Designing a minibinder against a Hyphomicrobiales response regulator

The target is a response regulator from Hyphomicrobiales, possibly a single domain of the full protein. Its site is a mostly helical surface where hydrophobic and basic side chains lie close together.

Target sequence: MRTIDMSALSVLVADPNPYMVKIIRAMLRGYGITTIHEATDGAVALEAFKIHNVDIAIVDYALTTLNGIELTELLRGDEGSAHRYVPIIMLSAYTEKKRVVTARDAGITEFLRKPLCARDLYMRLLEVIENPRPFVQSAKYFGPDRRRQPDSNYADIERRAENTDDGFDSIHA

Starting minibinder, 64 residues: MSPELDRGIDELVDKLYASPLSPEERYELFKKLVESFPPKEAAFILLVFSYVYPELVERWNREQ

Computed backbone of the complex, before any changes:
């Protein structure tokens, strides 16, 4: 059952496995999204941003030609483009601390572990739509604000990177 | 992957979420789709729906 109308969204799905692209496409159609752009490598994904309006990108970490990190960095560094602000949900079968920190430092919006289920992807999309994060810029970073963690923590990514694989942090969005 | 398969999957997903269907009606639509394609394409439908609507695939597996 859909609780919010997503039908106007334009979504890019980028994954090196063409079966996974079609699986995610089917999930998105179940949410009511019908404008779906598909890419199986990073160069095709980057070209999609030049040709289409993309409201949200769902990008695999291990994308080929340009990996998910490189694609994110190119988008965030493109100062003349509105797509510099695009929300990016990064997917990965590998949730090691180093990968999560690298992805956050590149400017992703959310990190989501494979294997996917349709409910988890829906909830991540809903979070991006309903609770958009403002973007921040410093000498070393441009991307969504990551200082929304509970407690009195400042937006210091290094402290989160020290929280390791205790069985909690791999689900941490 | 053929345009007919893509369209079939899209149409089934649209019906499953846009229509007020009973669980039995949902399964019958799913079963019709799987049965209308050759084995390789049917296997792909099952793969896709194992992610999108696993209850349908679980029932299919029990009844085969």
């Amino acid at each position: 059952m859909r609780t919010i109308d997503m039908s106007a969204l334009s979504v890019l799905v980028a994954d090196p496995n063409p079966y996974m692209v079609k699986i995610i496409r089917a999930m998105l159609r179940g949410y009511g999204i019908t404008t779906i752009h598909e890419a199986t490598d990073g160069a095709v994904a980057l070209e999609a941003f030049k040709i289409h309006n993309v409201d949200i990108a769902i990008v695999d970490y291990a994308l080929t030609t340009l990996n998910g990190i490189e694609l994110t960095e190119l988008l965030r560094g493109d100062e003349g483009s509105a797509h510099r602000y695009v929300p990016i949900i990064m997917l990965s079968a590998y949730t090691e601390k180093k990968r999560v920190v690298t992805a956050r430092d590149a400017g992703i919006t959310e990190f989501l572990r494979k294997p996917l289920c349709a409910r988890d992807l829906y909830m991540r999309l809903l979070e991006v739509i309903e609770n958009p994060r403002p973007f921040v810029q410093s000498a070393k970073y441009f991307g969504p604000d990551r200082r929304r963690q509970p407690d009195s923590n400042y937006a210091d990514i290094e402290r989160r990177a020290e929280n390791t694989d205790d069985g909690f942090d791999s689900i941490h969005a | 992957m053929s345009p007919e398969l893509d369209r079939g999957i899209d149409e089934l997903v649209d019906k499953l979420y846009a229509s007020p269907l009973s669980p039995e009606e949902r399964y019958e639509l799913f079963k019709k789709l799987v049965e209308s394609f050759p084995p390789k394409e049917a296997a792909f439908i099952l793969l896709v729906f194992s992610y999108v609507y696993p209850e349908l695939v679980e029932r299919w597996n029990r009844e085969q």

From helix 1 of the binder, Asp6 forms a salt bridge with target Lys22, Asp10 with target Arg25 and Arg29, and Asp14 with target Arg29. Val13 and Tyr17 rest against target Arg29 and Gly30, respectively. From helix 3, Phe44, Leu47, Tyr51 and Val52 cover the target's Tyr19, Met20, Lys22, Ile23, Ala26 and Met27.

All structures and effects on binding are computed estimates, untested by experiment. Each variant changes the template, meaning the best design so far, and is compared with it.

1. Following Leu16→Phe/Phe44→Tyr/Tyr51→Phe, the target is predicted to be bound better than by the starting design. Binder position 16 has no steady contact before or after, and Tyr44 keeps the contacts with target Tyr19 and Lys22. Phe51 leaves target Met20 but stays on Ile23 and Met27, while binder Tyr17 shifts from target Gly30 to Tyr31 and Gly32. Shedding a hydroxyl may suit the nonpolar surroundings of position 51, though no change is isolated. This variant becomes the template.

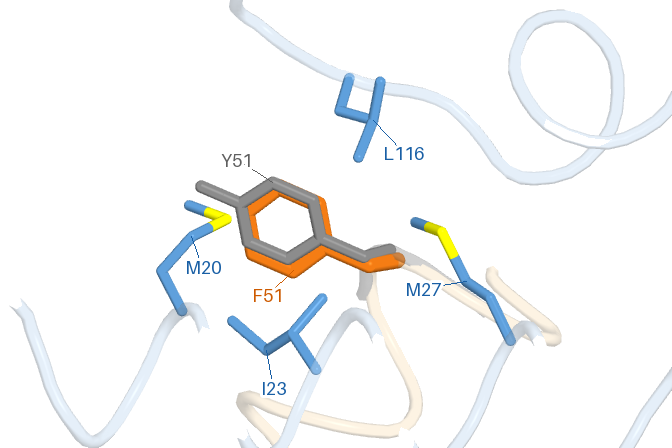
Binder Tyr51→Phe near target Met20, Ile23, Met27 and Leu116, with the old side chain gray, the new one orange and target residues blue. Each close-up shows one of several predicted models, with close polar atoms joined by dashes; a bond that most other predictions lack is treated as absent in the text.

2. If Asp14→Ala/Leu47→Met/Val48→Met/Phe51→Met is made, binding is likely to be far poorer. The pose shifts, and the methionines gather around target Tyr19, with Met51 giving up target Ile23 and Met27. Ala14 cannot pair with target Arg29, and binder Asp10 loses its bridge to target Arg25. The new packing apparently cannot make up for these losses.

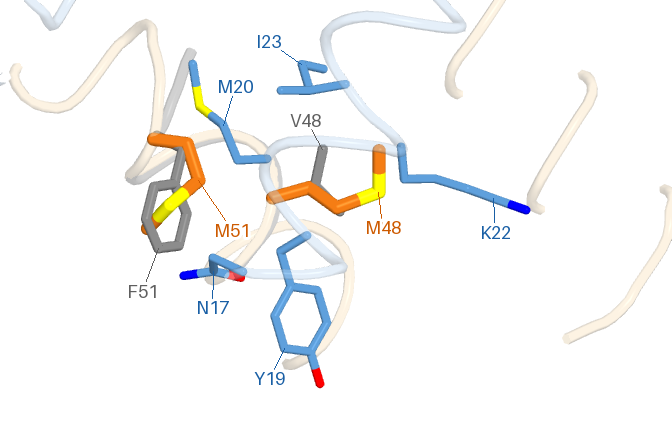
Binder Phe51→Met/Val48→Met near target Tyr19, Met20, Lys22 and Ile23, with the old binder laid onto the new pose.

3. In the Val13→Met/Asp14→Phe/Tyr44→Pro variant, the modelled bond with the target is much weaker than in the template. Met13 reaches target Ala26 and Gly30 as well as Arg29, but Phe14 merely leans on the arginine that aspartate paired with. Pro44 keeps target Tyr19, loses Lys22 and may distort helix 3, since proline lacks a backbone NH. Further along that helix, Phe51 loses target Met27 and Val52 loses target Ala26.

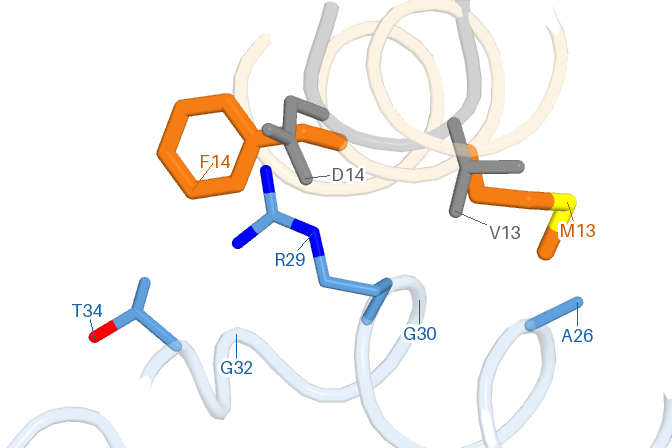
Binder Val13→Met/Asp14→Phe near target Ala26, Arg29 and Gly30.

4. Following Tyr17→His/Lys40→Glu/Phe51→Tyr, the target is expected to be bound worse than by the template. His17 keeps target Tyr31 and Gly32, adds Arg2 and Gly30, and hydrogen-bonds to the Gly30 backbone. Binder position 40 makes no steady contact either way, and Tyr51 touches the same target residues as phenylalanine. The contacts do not explain the decline, although the restored hydroxyl may be costly beside nonpolar side chains.

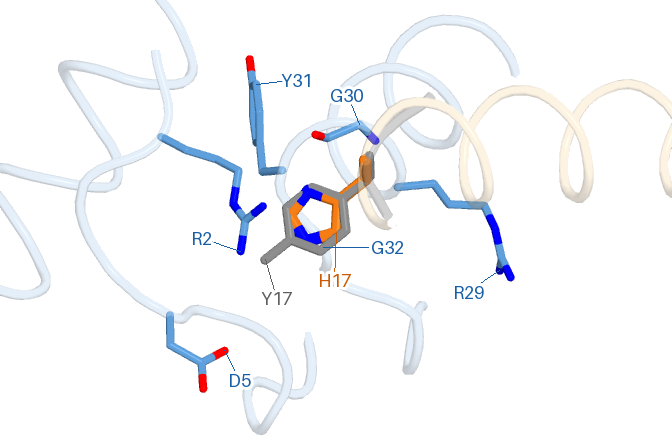
Binder Tyr17→His near target Arg2, Gly30, Tyr31 and Gly32.

5. If Asp6→Asn/Val13→Thr/Phe51→Asn/Tyr53→Trp is made, predicted binding is far poorer. No reliable pose emerges, so we can reason only from the old contacts. Asn6 removes the charge facing target Lys22, Thr13 adds polarity where valine met target Arg29, and Asn51 offers a small amide to the hydrophobic target Ile23 and Met27. Trp53 enlarges a loop residue that only grazed target Gly30.

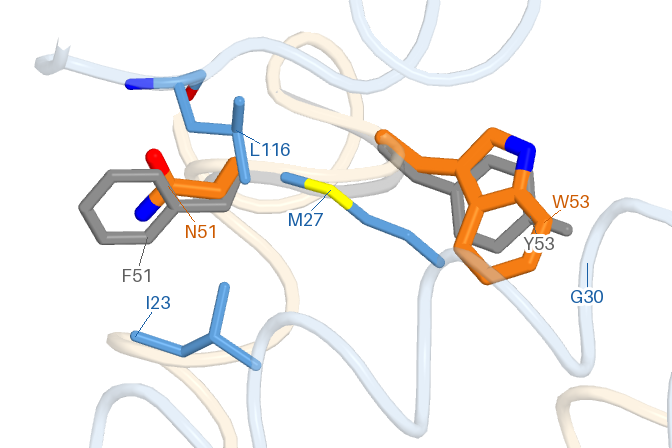
Binder Phe51→Asn/Tyr53→Trp laid onto the template's pose, near target Ile23, Met27 and Gly30.

6. In the Asp14→Gln/Tyr17→Phe/Tyr44→Trp variant, the computed bond with the target is much weaker, and the binder's placement is uncertain. Neutral Gln14 cannot form the salt bridge with target Arg29. Phe17 removes a hydroxyl near target Tyr31 and Gly32, and Trp44 brings a larger ring to target Tyr19 and Lys22. Lost charge is a plausible cause, but the three effects cannot be separated.

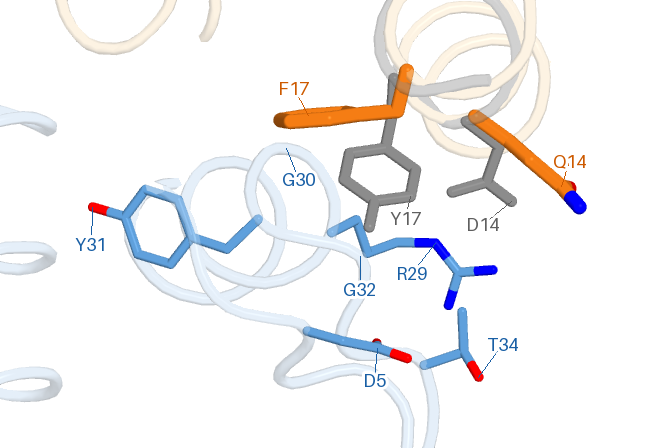
Binder Tyr17→Phe/Asp14→Gln laid onto the template's pose, near target Arg29, Gly30, Tyr31 and Gly32.

7. Following Val48→Ile, the target is predicted to be bound better than by the template. Valine only brushes target Lys22, Ile23 and Ala26, whereas isoleucine settles against Lys22 and Ile23. Its extra carbon probably fills a small gap while preserving the branched, nonpolar shape. Here the gain belongs to a single change, and Ile48 joins the template.

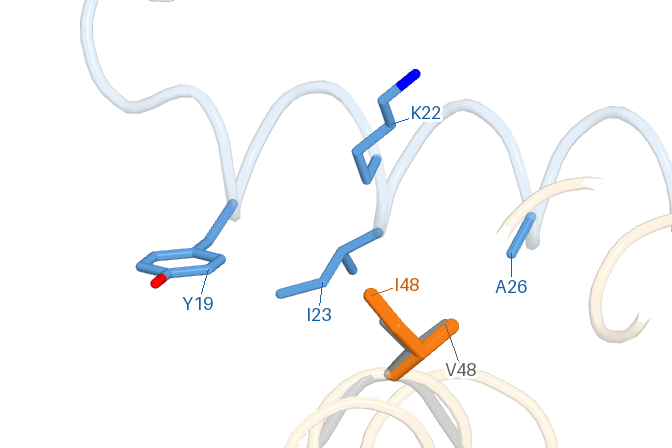
Binder Val48→Ile near target Tyr19, Lys22, Ile23 and Ala26.

8. If Phe51→Ile is made, binding is likely to be poorer. Ile51 keeps target Ile23 but no longer reaches Met27, and binder Tyr44 loses target Lys22. Hydrophobicity alone seems insufficient at position 51, where the broad ring covers surface that a shorter, branched side chain cannot.

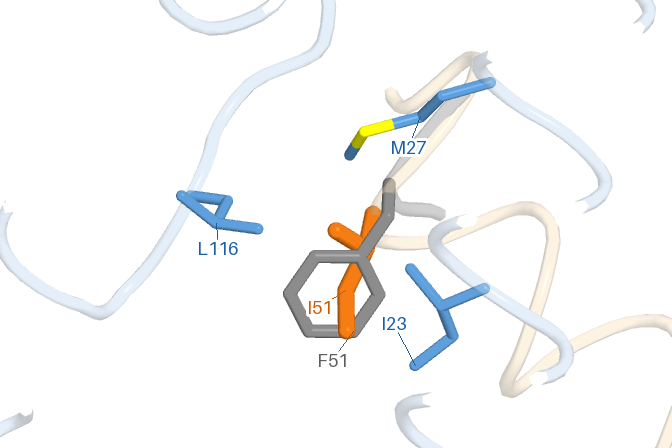
Binder Phe51→Ile near target Ile23, Met27 and Leu116.

9. In the Asp14→Glu/Ile48→Asp/Phe51→Met/Tyr53→Asn variant, the predicted bond with the target is far weaker, with no dependable pose. Asp48 puts a carboxylate where isoleucine lay against target Ile23, a burial cost that nearby target Lys22 may not offset. Glu14 lengthens the acid facing target Arg29, Met51 removes the ring over target Ile23 and Met27, and Asn53 replaces a marginal contact.

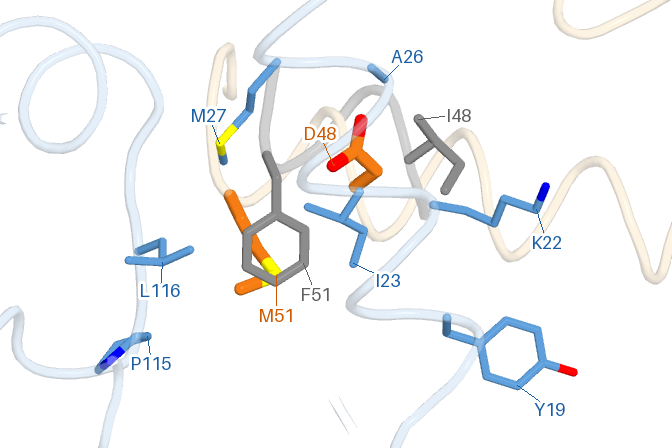
Binder Ile48→Asp/Phe51→Met laid onto the template's pose, near target Lys22, Ile23 and Met27.

10. Following Tyr17→Arg/Tyr44→Phe/Ile48→Val/Phe51→Tyr, the target is expected to be bound much worse. Arg17 keeps target Tyr31 and Gly32 and hydrogen-bonds to the Tyr31 backbone, but it also brings positive charge to an already basic site. The other changes restore starting residues: Phe44 and Tyr51 retain the template's contacts, while Val48 scarcely reaches target Ile23. An added hydrogen bond evidently does not guarantee a better design.

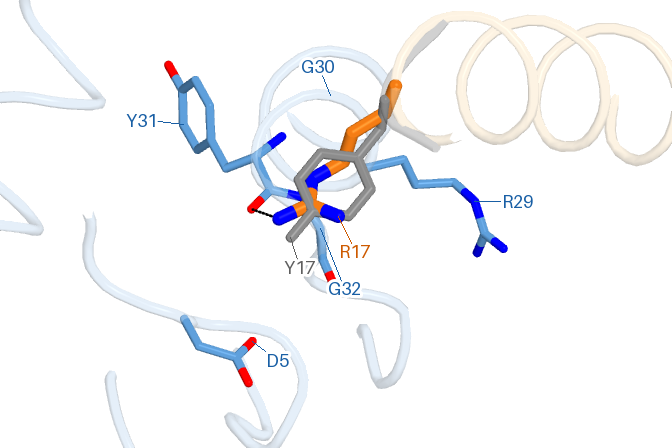
Binder Tyr17→Arg near target Arg29, Gly30, Tyr31 and Gly32.

11. If Asp10→Trp is made, modelled binding is far poorer, and the binder finds no convincing position. Aspartate bridges both target Arg25 and Arg29, whereas tryptophan is bulky and uncharged. This lone change suggests that position 10 anchors the interface, although it cannot distinguish lost charge from crowding.

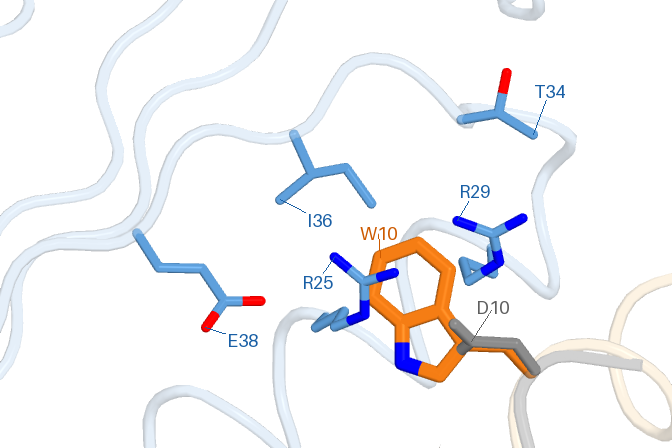
Binder Asp10→Trp laid onto the template's pose, near target Arg25 and Arg29.

12. In the Asp14→Glu/Ile48→Val/Phe51→Tyr variant, the computed bond with the target is much weaker, and no pose can be trusted. Each change is chemically mild. Yet Val48 gives up the closer fit to target Ile23, Tyr51 returns a hydroxyl to a nonpolar patch, and Glu14 may be too long to pair well with target Arg29. Small mismatches may add up.

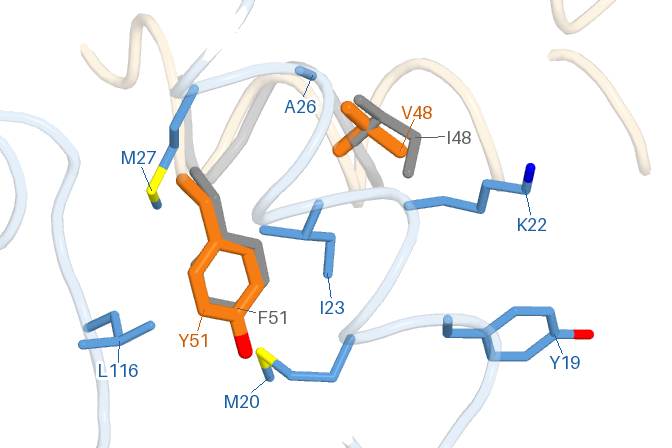
Binder Phe51→Tyr/Ile48→Val near target Lys22, Ile23, Ala26 and Met27.

13. Following Asp10→Glu/Tyr44→Phe/Ile48→Arg/Phe51→Ile, the target is predicted to be bound far worse, again without a reliable pose. Arg48 places a long, positive side chain where isoleucine met target Lys22 and Ile23, inviting repulsion and poor packing. Ile51 is already unfavorable alone in variant 8. Glu10 lengthens the acid serving target Arg25 and Arg29, and Phe44 drops a hydroxyl, but their shares are unknown.

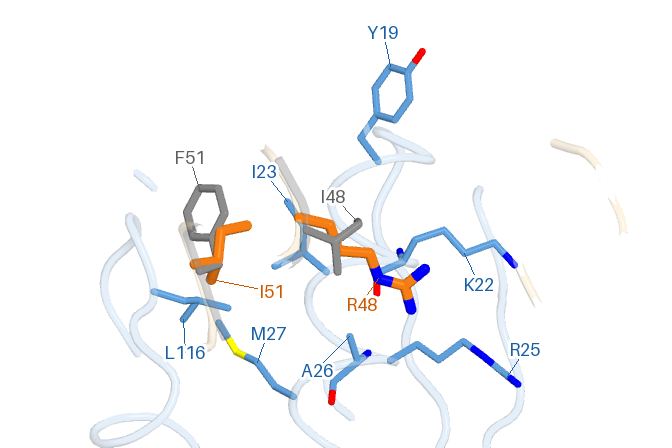
Binder Phe51→Ile/Ile48→Arg laid onto the template's pose, near target Lys22, Ile23 and Met27.

14. If Val13→Ala is made, binding is likely to be poorer. Alanine still touches target Arg29 but offers less nonpolar surface. Across the interface, binder Phe51 loses target Met27 while binder Tyr17 gains target Gly30, suggesting that valine's bulk helps set how both helices sit.

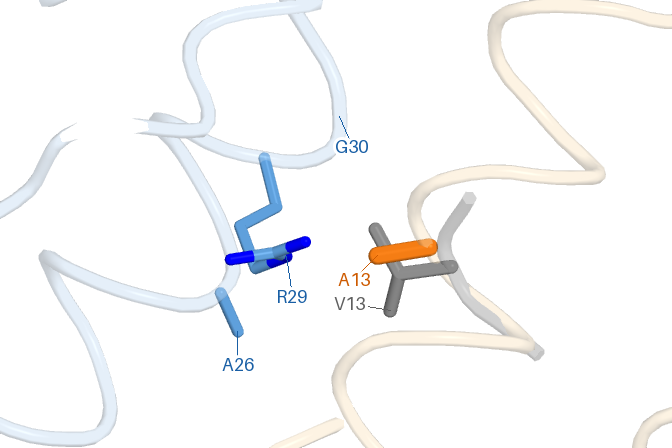
Binder Val13→Ala near target Ala26, Arg29 and Gly30.

15. In the Asp6→Asn/Tyr17→Glu/Pro23→Lys/Phe51→Tyr variant, the modelled bond with the target is much weaker, and the pose is unresolved. Asn6 forfeits the charge pairing with target Lys22, Glu17 replaces the ring against target Tyr31 and Gly32 with an acid, and Tyr51 restores the hydroxyl. Binder Pro23, in helix 2, has no steady target contact, so its replacement would probably act indirectly.

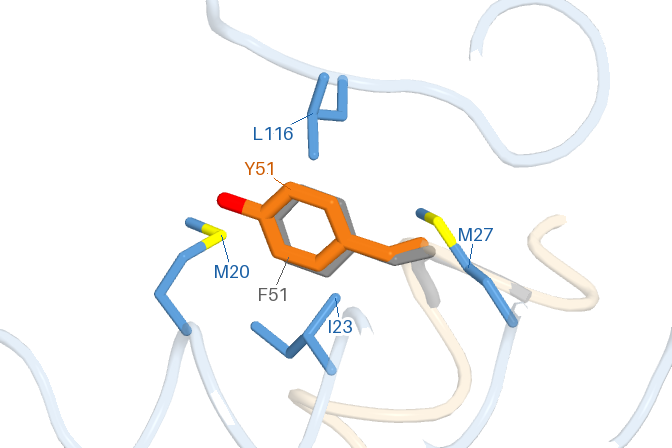
Binder Phe51→Tyr near target Met20, Ile23, Met27 and Leu116.

16. Following Gly8→Ala/Tyr17→His/Lys40→Glu/Tyr44→Ile, the target is predicted to be bound better than by the template. His17 keeps target Tyr31 and Gly32 and adds packing and a backbone hydrogen bond at Gly30. Ile44 keeps target Tyr19 but releases Lys22, which binder Met1 now touches, and binder Val13 gains target Ala26. Ala8 and Glu40 make no steady contact, though alanine may stabilize helix 1. His17 and Glu40 also appear in variant 4, which casts suspicion on Tyr51 there, but other differences prevent a firm assignment. All four changes are kept.

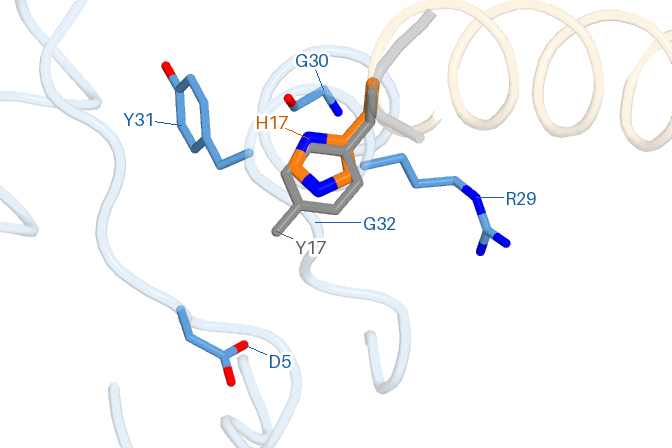
Binder Tyr17→His near target Arg29, Gly30, Tyr31 and Gly32.

Variant 16 is the best design overall, with a confidently modelled interface and predicted binding far better than at the start. It carries Gly8→Ala/Leu16→Phe/Tyr17→His/Lys40→Glu/Phe44→Ile/Val48→Ile/Tyr51→Phe.

Final sequence: MSPELDRAIDELVDKFHASPLSPEERYELFKKLVESFPPEEAAIILLIFSFVYPELVERWNREQ

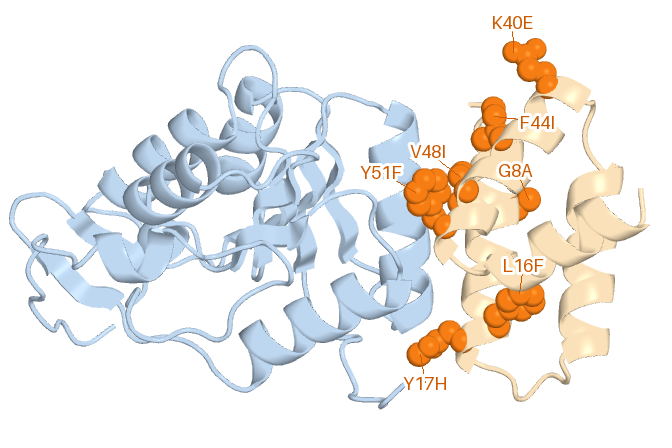
The whole final complex, with the target pale blue, the binder pale orange and side chains that differ from the start as orange spheres.

On binder helix 1, the predictions favor aspartates at positions 6, 10 and 14, facing target Lys22, Arg25 and Arg29. Every variant that replaces one fares far worse, even with glutamate, though only Asp10 is changed alone. Between them, valine at 13 is preferred to alanine against target Ala26 and Arg29. Histidine at 17 can hydrogen-bond to the target's Gly30 backbone, but its separate benefit is unproven.

On helix 3, they favor closely fitted nonpolar side chains: isoleucine at 48 and phenylalanine at 51 against target Ile23, with Ile44 and Leu47 on target Tyr19 and Val52 on target Ala26 and Met27. They argue against losing the acids, shrinking positions 13 or 48, and removing the ring at 51. On the evidence of combined changes only, they also discourage charge at 17 or 48, proline at 44 and a hydroxyl at 51.